# Nanobody mutants against an HTH cro/C1-type domain-containing protein

The target is an HTH cro/C1-type domain-containing protein from Pseudomonadota.

Target sequence: MNALTNIQYINNEQGVPAFAVMPIATLNWLKEKANFSDPIETGIPESVAKLALLNDYSALRAWREHLGLTQAEVASRLGISQAAYSQHENSQTLRKSTRIKIATALGINSAQLDF

Starting nanobody, numbered sequentially along the chain: QWQLVESGGGLVQAGGSLRLSCTASGRTVRINSGGWYRQTAGNEREWVAYILSDGKTIYADSVKGRFTISRDNAKNTVYLQMNSLKPEDTAVYYCAAVLRRLDNEDVGVNYMSWGQGTPVTVSS

Here is the predicted structure of the unmutated complex.
């Protein structure tokens, strides 16, 4: 049985398929066939850790600088103002939902902000 | 409220050993990752060693091979074993840790919390 048989589609307002819905098993199979992995998923690079340790940076700032991104770029990906994003970087704590959204905008797993 | 409590500092002869401990007090927090910095008079605080949430350890070059960082999750404690101590290791040692809130799973800590410091003196 090919896992691709379980894909459903959601159309946009023009009637064109825009999103796909699939079981997790189908998604994992596609990732494996494409040689796509989530191995950046959980590892915390030594260079990111050192940015935070040497400069007293938040995890967000350490990752952003490691990835070569500006605050404006991350804010744009999140659909918020640069000022709002800057507040997140400077906050002592963050809500879990906000950390997940920022991790997605950075292209990392939210667990990689837990270092 | 919580705090980080250091212990294990003191006076030791060169070549000797000390073990520093850092415990997060309070039932509502756990150490996610942690480590030590040190500061000598008139100088900036320097990073010494850190243990990451995934268990990876990283060390400043000046202490590699002499210091070992470890963690005991059951005791909510991070340890720094300091061997082959030199007079240059004389400093106030500060624990720093990222804490995980157990009483509010929807909130993660973004910055390190700091202890008050424990002095270490290595005599020649």
């Amino acid at each position: 049985m090919n896992a691709l048989t379980n894909i459903q589609y959601i159309n946009n307002e023009q009637g064109v398929p825009a999103f796909a819905v699939m079981p997790i098993a189908t998604l994992n199979w596609l990732k494996e066939k494409a040689n796509f992995s989530d191995p950046i998923e959980t590892g915390i690079p030594e260079s990111v850790a050192k940015l935070a340790l040497l400069n007293d940076y938040s995890a967000l700032r350490a990752w952003r600088e490691h990835l070569g991104l500006t605050q404006a770029e991350v804010a744009s990906r999140l659909g918020i103002s640069q000022a709002a994003y800057s507040q997140h970087e400077n906050s002592q704590t963050l809500r879990k939902s906000t950390r997940i959204k920022i991790a997605t905008a950075l292209g990392i797993n939210s667990a990689q902000l837990d270092f | 409220q919580w705090q980080l409590v250091e212990s294990g500092g003191g006076l030791v002869q060169a070549g000797g050993s000390l073990r520093l401990s850092c415990t997060a007090s309070g039932r509502t927090v756990r150490i996610n990752s942690g480590g030590w910095y040190r500061q000598t008079a008139g100088n900036e605080r320097e990073w010494v060693a850190y243990i990451l949430s995934d268990g990876k350890t990283i060390y400043a070059d000046s202490v590699k091979g002499r210091f070992t960082i470890s963690r005991d999750n059951a005791k909510n404690t991070v340890y720094l074993q300091m061997n082959s101590l030199k007079p240059e290791d004389t400093a106030v040692y500060y624990c720093a840790a990222v804490l995980r809130r157990l009483d509010n799973e929807d909130v993660g800590v973004n910055y390190m919390s700091w202890g008050q410091g424990t002095p270490v003196t290595v005599s020649s």

All structures here are computed, and every statement about binding is a prediction drawn from a modeled interface rather than a measurement.

## 1. V107→R

What does V107→R, in the nanobody's CDR3, do to the starting design?

Result: Binding is predicted to stay about the same. Valine rests against target T93, whereas arginine only grazes target K96, so the T93 contact seems dispensable. The starting design remains the parent, the best design so far, from which each mutant is made.

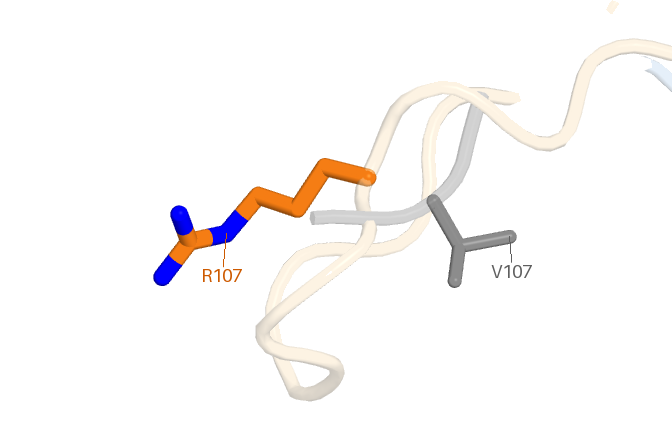
V107→R, with the old side chain gray and the new one orange; target residues, blue in the close-ups, are too distant to appear here. Only one of the repeated predictions is pictured each time, with dashes for its possible hydrogen bonds; the text counts only contacts that most of the models share.

## 2. L52→P

How does the nanobody fare with L52→P in CDR2?

Result: This replacement is predicted to weaken binding. Leucine makes hydrophobic contact with target A49 and F115, while the mutant cannot be placed reliably on the target. Proline is shorter and constrains the backbone, so it may disturb both packing and loop shape.

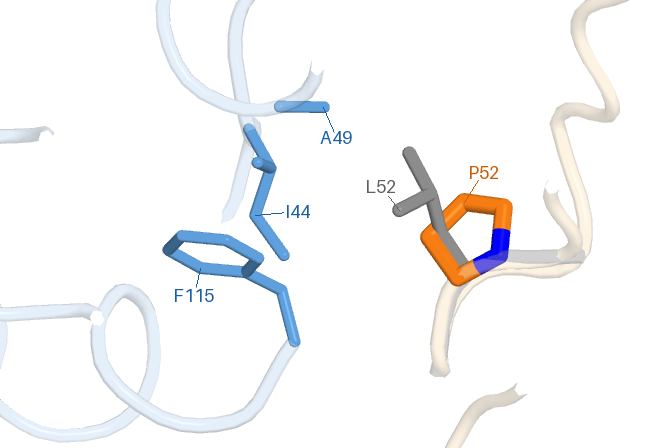
L52→P overlaid on the parent's pose, with target I44, A49 and F115.

## 3. N110→Y

What happens with a larger side chain in CDR3, N110→Y?

Result: Weaker binding is predicted. Asparagine hydrogen-bonds to the backbone of target H88 and S91, pairs its own backbone with target Q92, and lies against Q92 and L94. The mutant has no dependable pose, but a bulky ring plausibly fits poorly where a small amide reaches backbone groups.

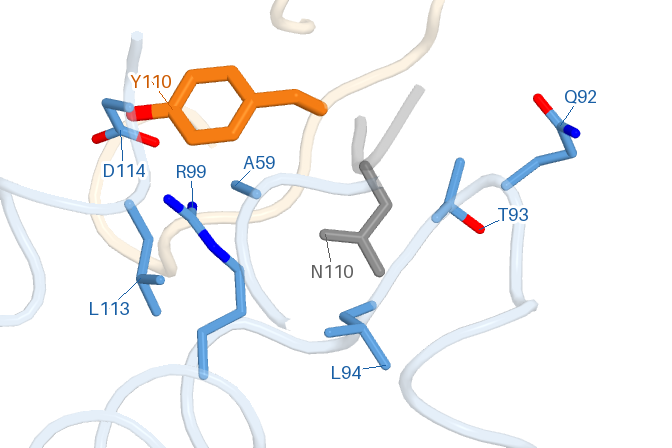
N110→Y overlaid on the parent's pose, with target residues including Q92, T93 and L94.

## 4. I58→V

Does shortening a CDR2 side chain, I58→V, matter?

Result: Predicted binding is essentially unchanged. Valine keeps isoleucine's contact with target E46 but no longer reaches target L53. Nanobody M112 now meets L53, which may compensate. The parent keeps isoleucine.

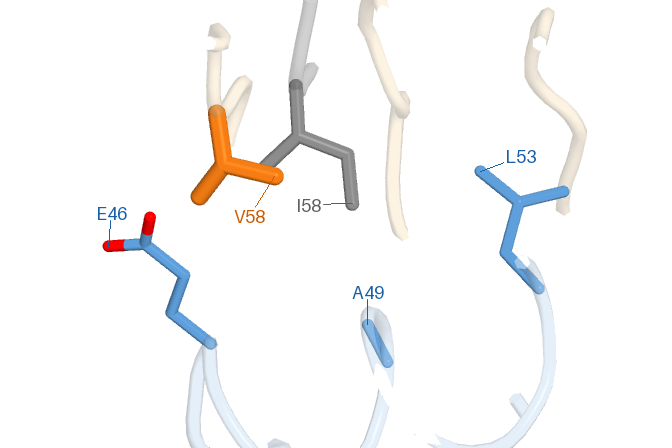
I58→V beside target E46, A49 and L53.

## 5. N32→R

What follows from N32→R in CDR1?

Result: The replacement is predicted to weaken binding. Asparagine only brushes target D114 and F115, and the mutant's placement is too uncertain to interpret, so the contacts do not explain the loss.

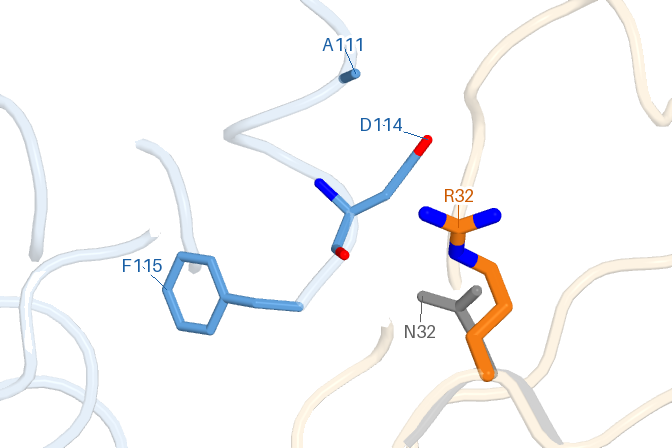
N32→R overlaid on the parent's pose, with target A111, D114 and F115.

## 6. G108→S

What does adding a side chain in CDR3, G108→S, do?

Result: It is predicted to strengthen binding, and this mutant becomes the parent. Serine preserves glycine's backbone hydrogen bond with target L94, and also touches and hydrogen-bonds to target R99. Nanobody S53 gains contact with target D114 and F115. The benefit may come from added contact, from a less flexible loop, or both.

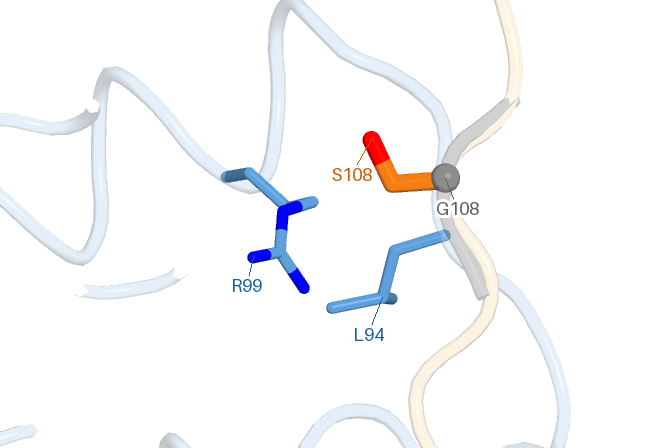
G108→S with target L94 and R99.

## 7. Y111→R

How does exchanging a ring for a positive charge, Y111→R in CDR3, play out?

Result: Stronger binding is predicted, and R111 joins S108 in the parent. Tyrosine lies against target S58, N90, S91 and Q92 and hydrogen-bonds to the E89 backbone. Arginine stays against S58 and Q92, hydrogen-bonds to Q92 through its own backbone, and reaches target D56, forming a salt bridge and a hydrogen bond to that residue's backbone. Pairing with this acidic loop residue probably outweighs the contacts lost here and at nanobody L52 and S53.

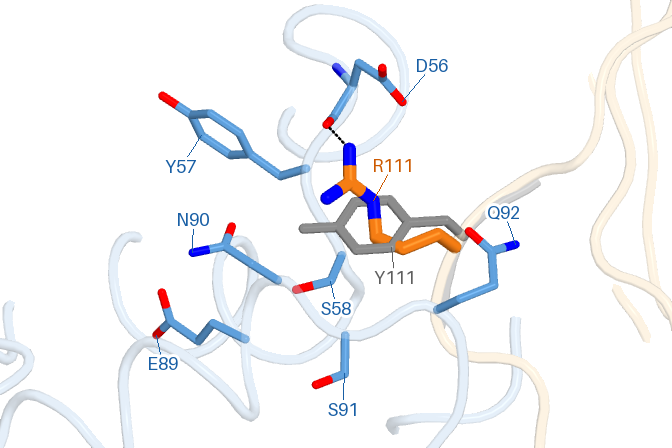
Y111→R among target residues including D56, S58, E89 and Q92.

## 8. S108→W

What if the new CDR3 serine gives way to a large ring, S108→W?

Result: Binding is predicted to be about level, and serine stays. The backbone bond with target L94 persists, while serine's contact with target K96 and hydrogen bond to R99 are exchanged for packing against target R99 and D114. Since such different residues perform alike, having a side chain here may matter more than its chemistry.

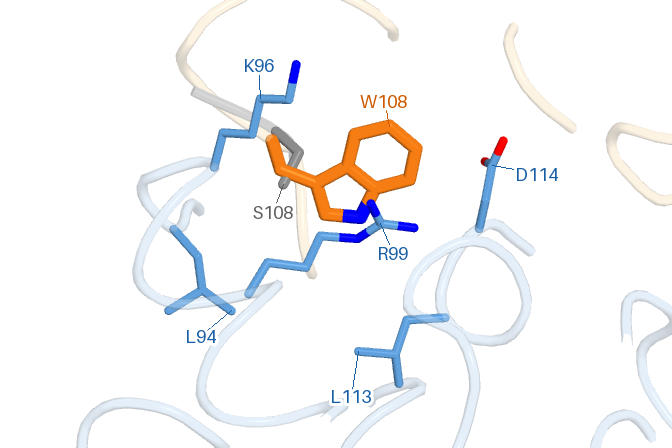
S108→W near target L94, K96, R99 and D114.

## 9. K56→A

What is the effect of trimming a CDR2 lysine, K56→A?

Result: This is predicted to weaken binding. In the parent, lysine only skims target E46, and alanine makes no lasting contact. So little direct contact is lost that longer-range attraction to the acidic E46 may be the better explanation.

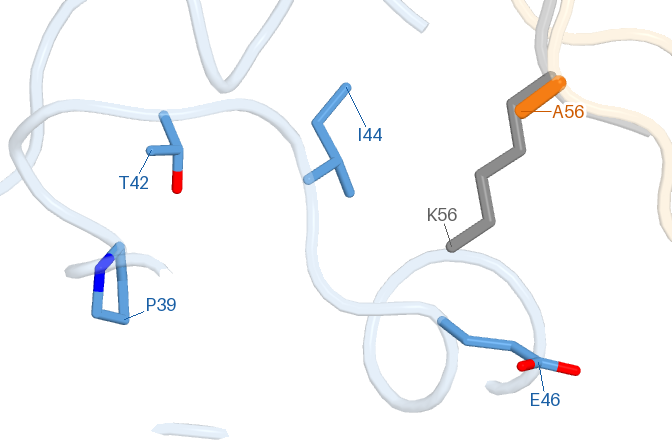
K56→A with target P39, T42, I44 and E46.

## 10. S33→N

How does one polar residue compare with another in CDR1, S33→N?

Result: The mutant is predicted to bind more weakly. Serine hydrogen-bonds to the backbone of target F115, while asparagine merely leans against that residue. Nanobody S108 also loses a hydrogen bond to target L94. The short hydroxyl seems better placed than the longer amide to meet the F115 backbone.

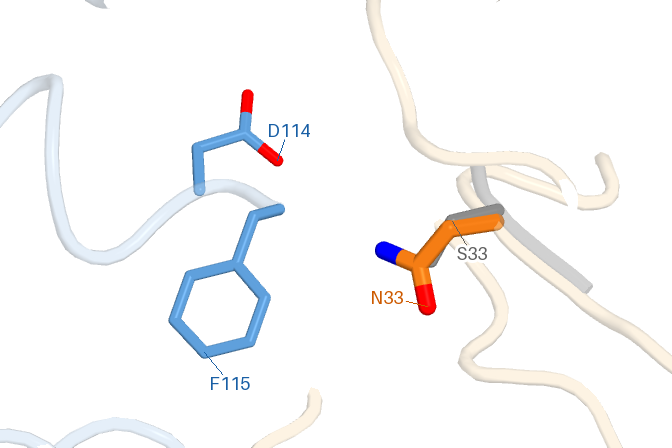
S33→N beside target D114 and F115.

## 11. D106→N

Does removing a negative charge from CDR3, D106→N, make a difference?

Result: No clear change in binding is predicted, so aspartate stays. Both residues pair backbone to backbone with target K96, which needs no particular side chain. Nanobody S108 loses its hydrogen bond to target R99 without evident cost.

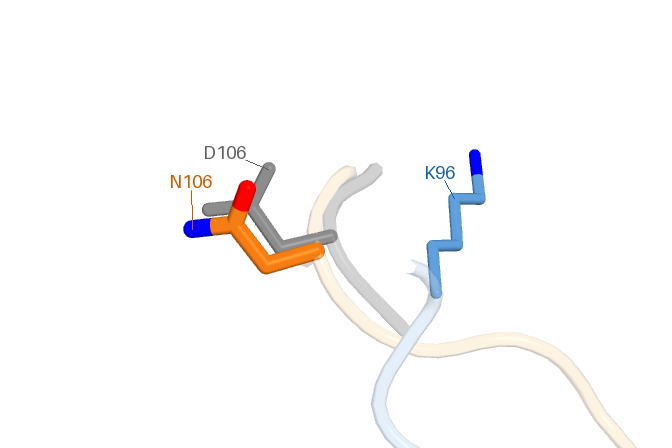
D106→N next to target K96.

## 12. Y50→L

What comes of an aromatic-to-aliphatic replacement in CDR2, Y50→L?

Result: It is predicted to weaken binding. Leucine retains tyrosine's contact with target L53 and adds target L54, but nanobody W47 and I58 both lose touch with L53. The ring may organize this hydrophobic cluster in a way that new contacts elsewhere cannot make up for.

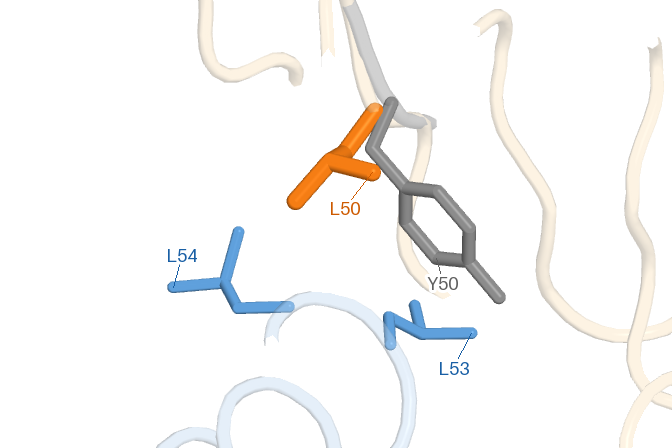
Y50→L with target L53 and L54, the parent overlaid on the mutant's pose.

## 13. Y59→D

How does an acidic residue fare in CDR2 with Y59→D?

Result: Predicted binding holds roughly steady, and the parent keeps tyrosine. Tyrosine scarcely reaches target K50, and aspartate forms no persistent contact despite its complementary charge. The position appears peripheral.

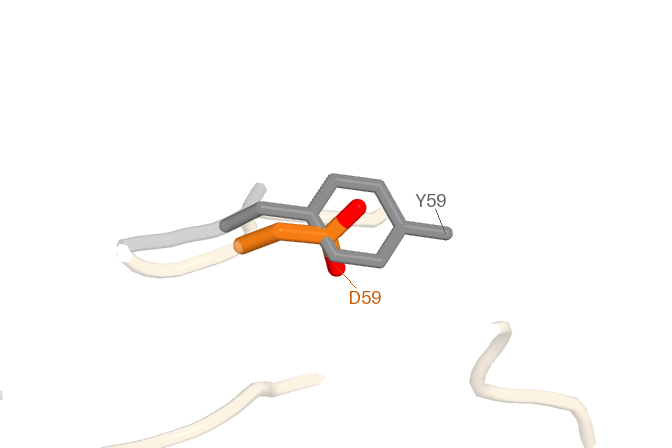
Y59→D, with no target residue near enough to draw.

## 14. V107→D

What does a negative charge do in CDR3 with V107→D?

Result: This replacement is predicted to weaken binding. Aspartate gives up valine's contact with target T93 and only grazes target L94 and R95. Arginine also loses T93, without penalty, so a likelier cause is that nanobody E105 and S108 both lose contact with target K96. Basic target residues nearby do not guarantee a salt bridge.

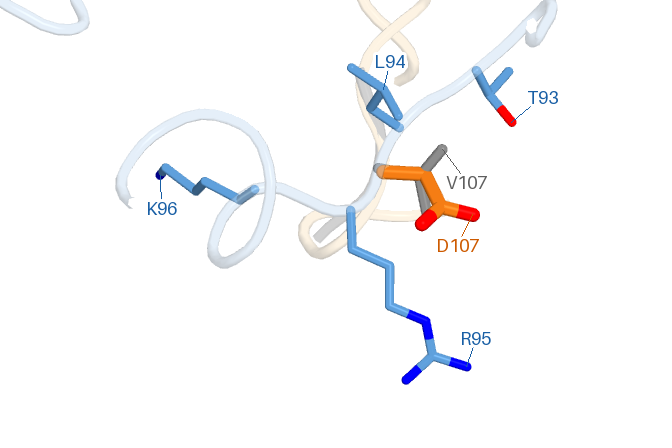
V107→D alongside target T93, L94, R95 and K96.

## 15. S53→Y

What happens when S53→Y puts a ring into CDR2?

Result: Binding is predicted to weaken. Serine's hydrogen bond to the backbone of target D114 gives way to simple packing, and nanobody N32 loses the hydrogen bond it makes to D114 in this parent. The ring may crowd a site suited to small polar groups.

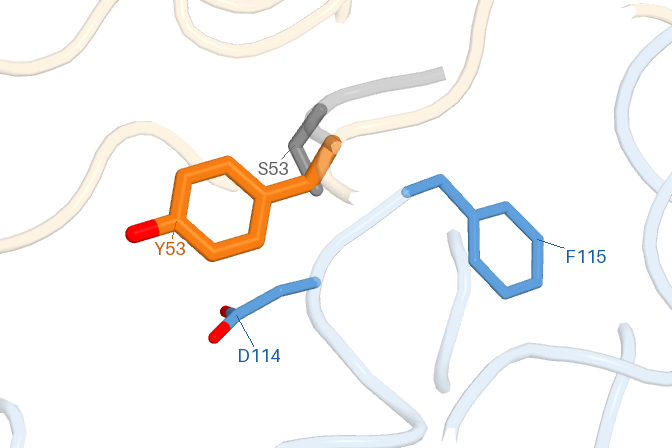
S53→Y beside target D114 and F115.

## 16. R111→N

How does a shorter, neutral residue compare in CDR3, R111→N?

Result: The replacement is predicted to weaken binding. Asparagine still touches target Q92, but loses arginine's hydrogen bonds, its contact with target S58 and its salt bridge with target D56. This supports the inference that both reach and positive charge count here.

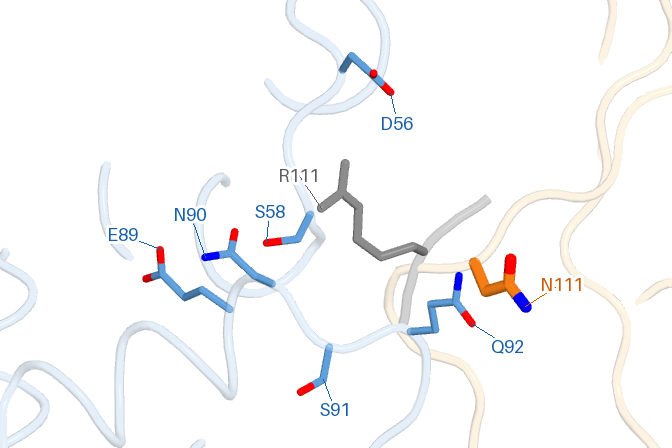
R111→N among target residues including D56, S58 and Q92.

## 17. N32→F

What does a hydrophobic ring do in CDR1 with N32→F?

Result: Weaker binding is expected. Asparagine hydrogen-bonds to target D114, whereas phenylalanine can only rest against it. Nanobody R100 also comes close to the like-charged target K96. Taken with the arginine mutant, this suggests that position 32 prefers a compact polar residue.

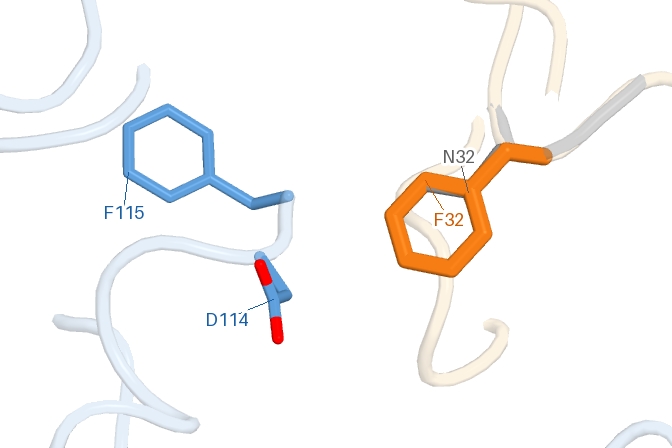
N32→F with target D114 and F115, the parent overlaid on the mutant's pose.

## 18. K56→R

Does exchanging one basic residue for another in CDR2, K56→R, matter?

Result: It is predicted to strengthen binding, and the mutant becomes the parent. Where lysine only skims target E46, arginine hydrogen-bonds to the backbone of target I44, as lysine does in the starting design. Nanobody Y50 and L52 gain contact with target F115 and I44, respectively, though nanobody S108 loses its bond to target R99. Arginine's broad guanidinium group may reach the backbone more readily while keeping the positive charge.

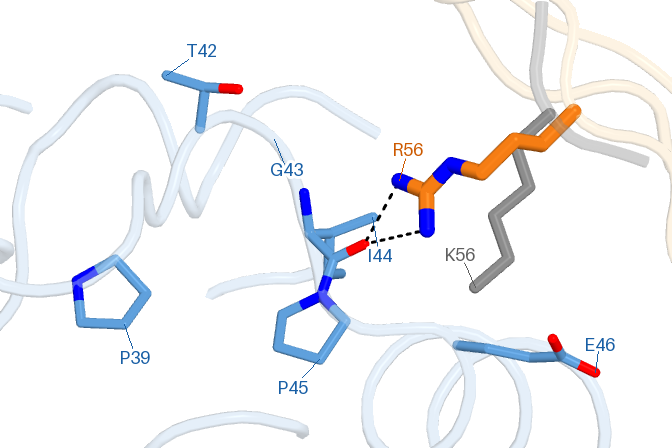
K56→R near target residues including G43, I44, P45 and E46.

## What does this target want from a binder?

The best design overall carries G108→S, Y111→R and K56→R. It is predicted to bind far more strongly than the starting nanobody, with moderate confidence in the modeled interface.

Final sequence: QWQLVESGGGLVQAGGSLRLSCTASGRTVRINSGGWYRQTAGNEREWVAYILSDGRTIYADSVKGRFTISRDNAKNTVYLQMNSLKPEDTAVYYCAAVLRRLDNEDVSVNRMSWGQGTPVTVSS

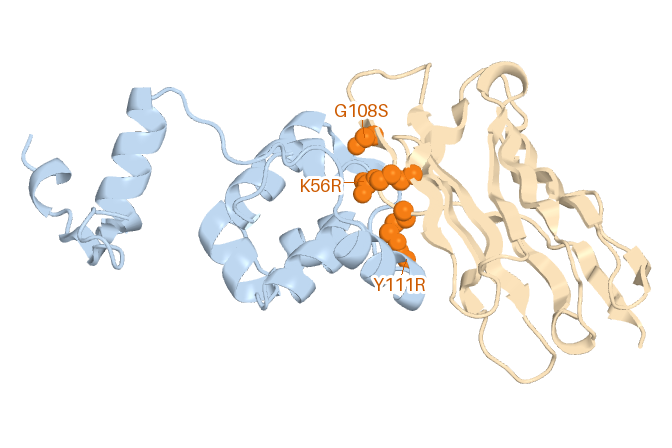
The final complex, with the target pale blue, the nanobody pale orange, and the side chains of R56, S108 and R111 as orange spheres.

The predictions favor a CDR3 that follows the target's backbone, with nanobody D106, S108 and N110 pairing with target K96, L94 and Q92. They prefer asparagine to tyrosine at 110, serine or tryptophan to glycine at 108, and arginine at 111, where it reaches target D56.

They also favor hydrophobic cover for target L53 and F115, supplied by nanobody W47, Y50, L52 and I58, with arginine at 56 bonding to the target I44 backbone. Around target D114 and the F115 backbone, the small polar nanobody residues N32, S33 and S53 fare better than every larger replacement tried.

In the nanobody, the predictions argue against bulk at those polar sites, proline at 52, leucine at 50, aspartate at 107, and short neutral residues at 56 or 111. Positions 58, 59 and 106 look more tolerant, although each is tested with only one replacement.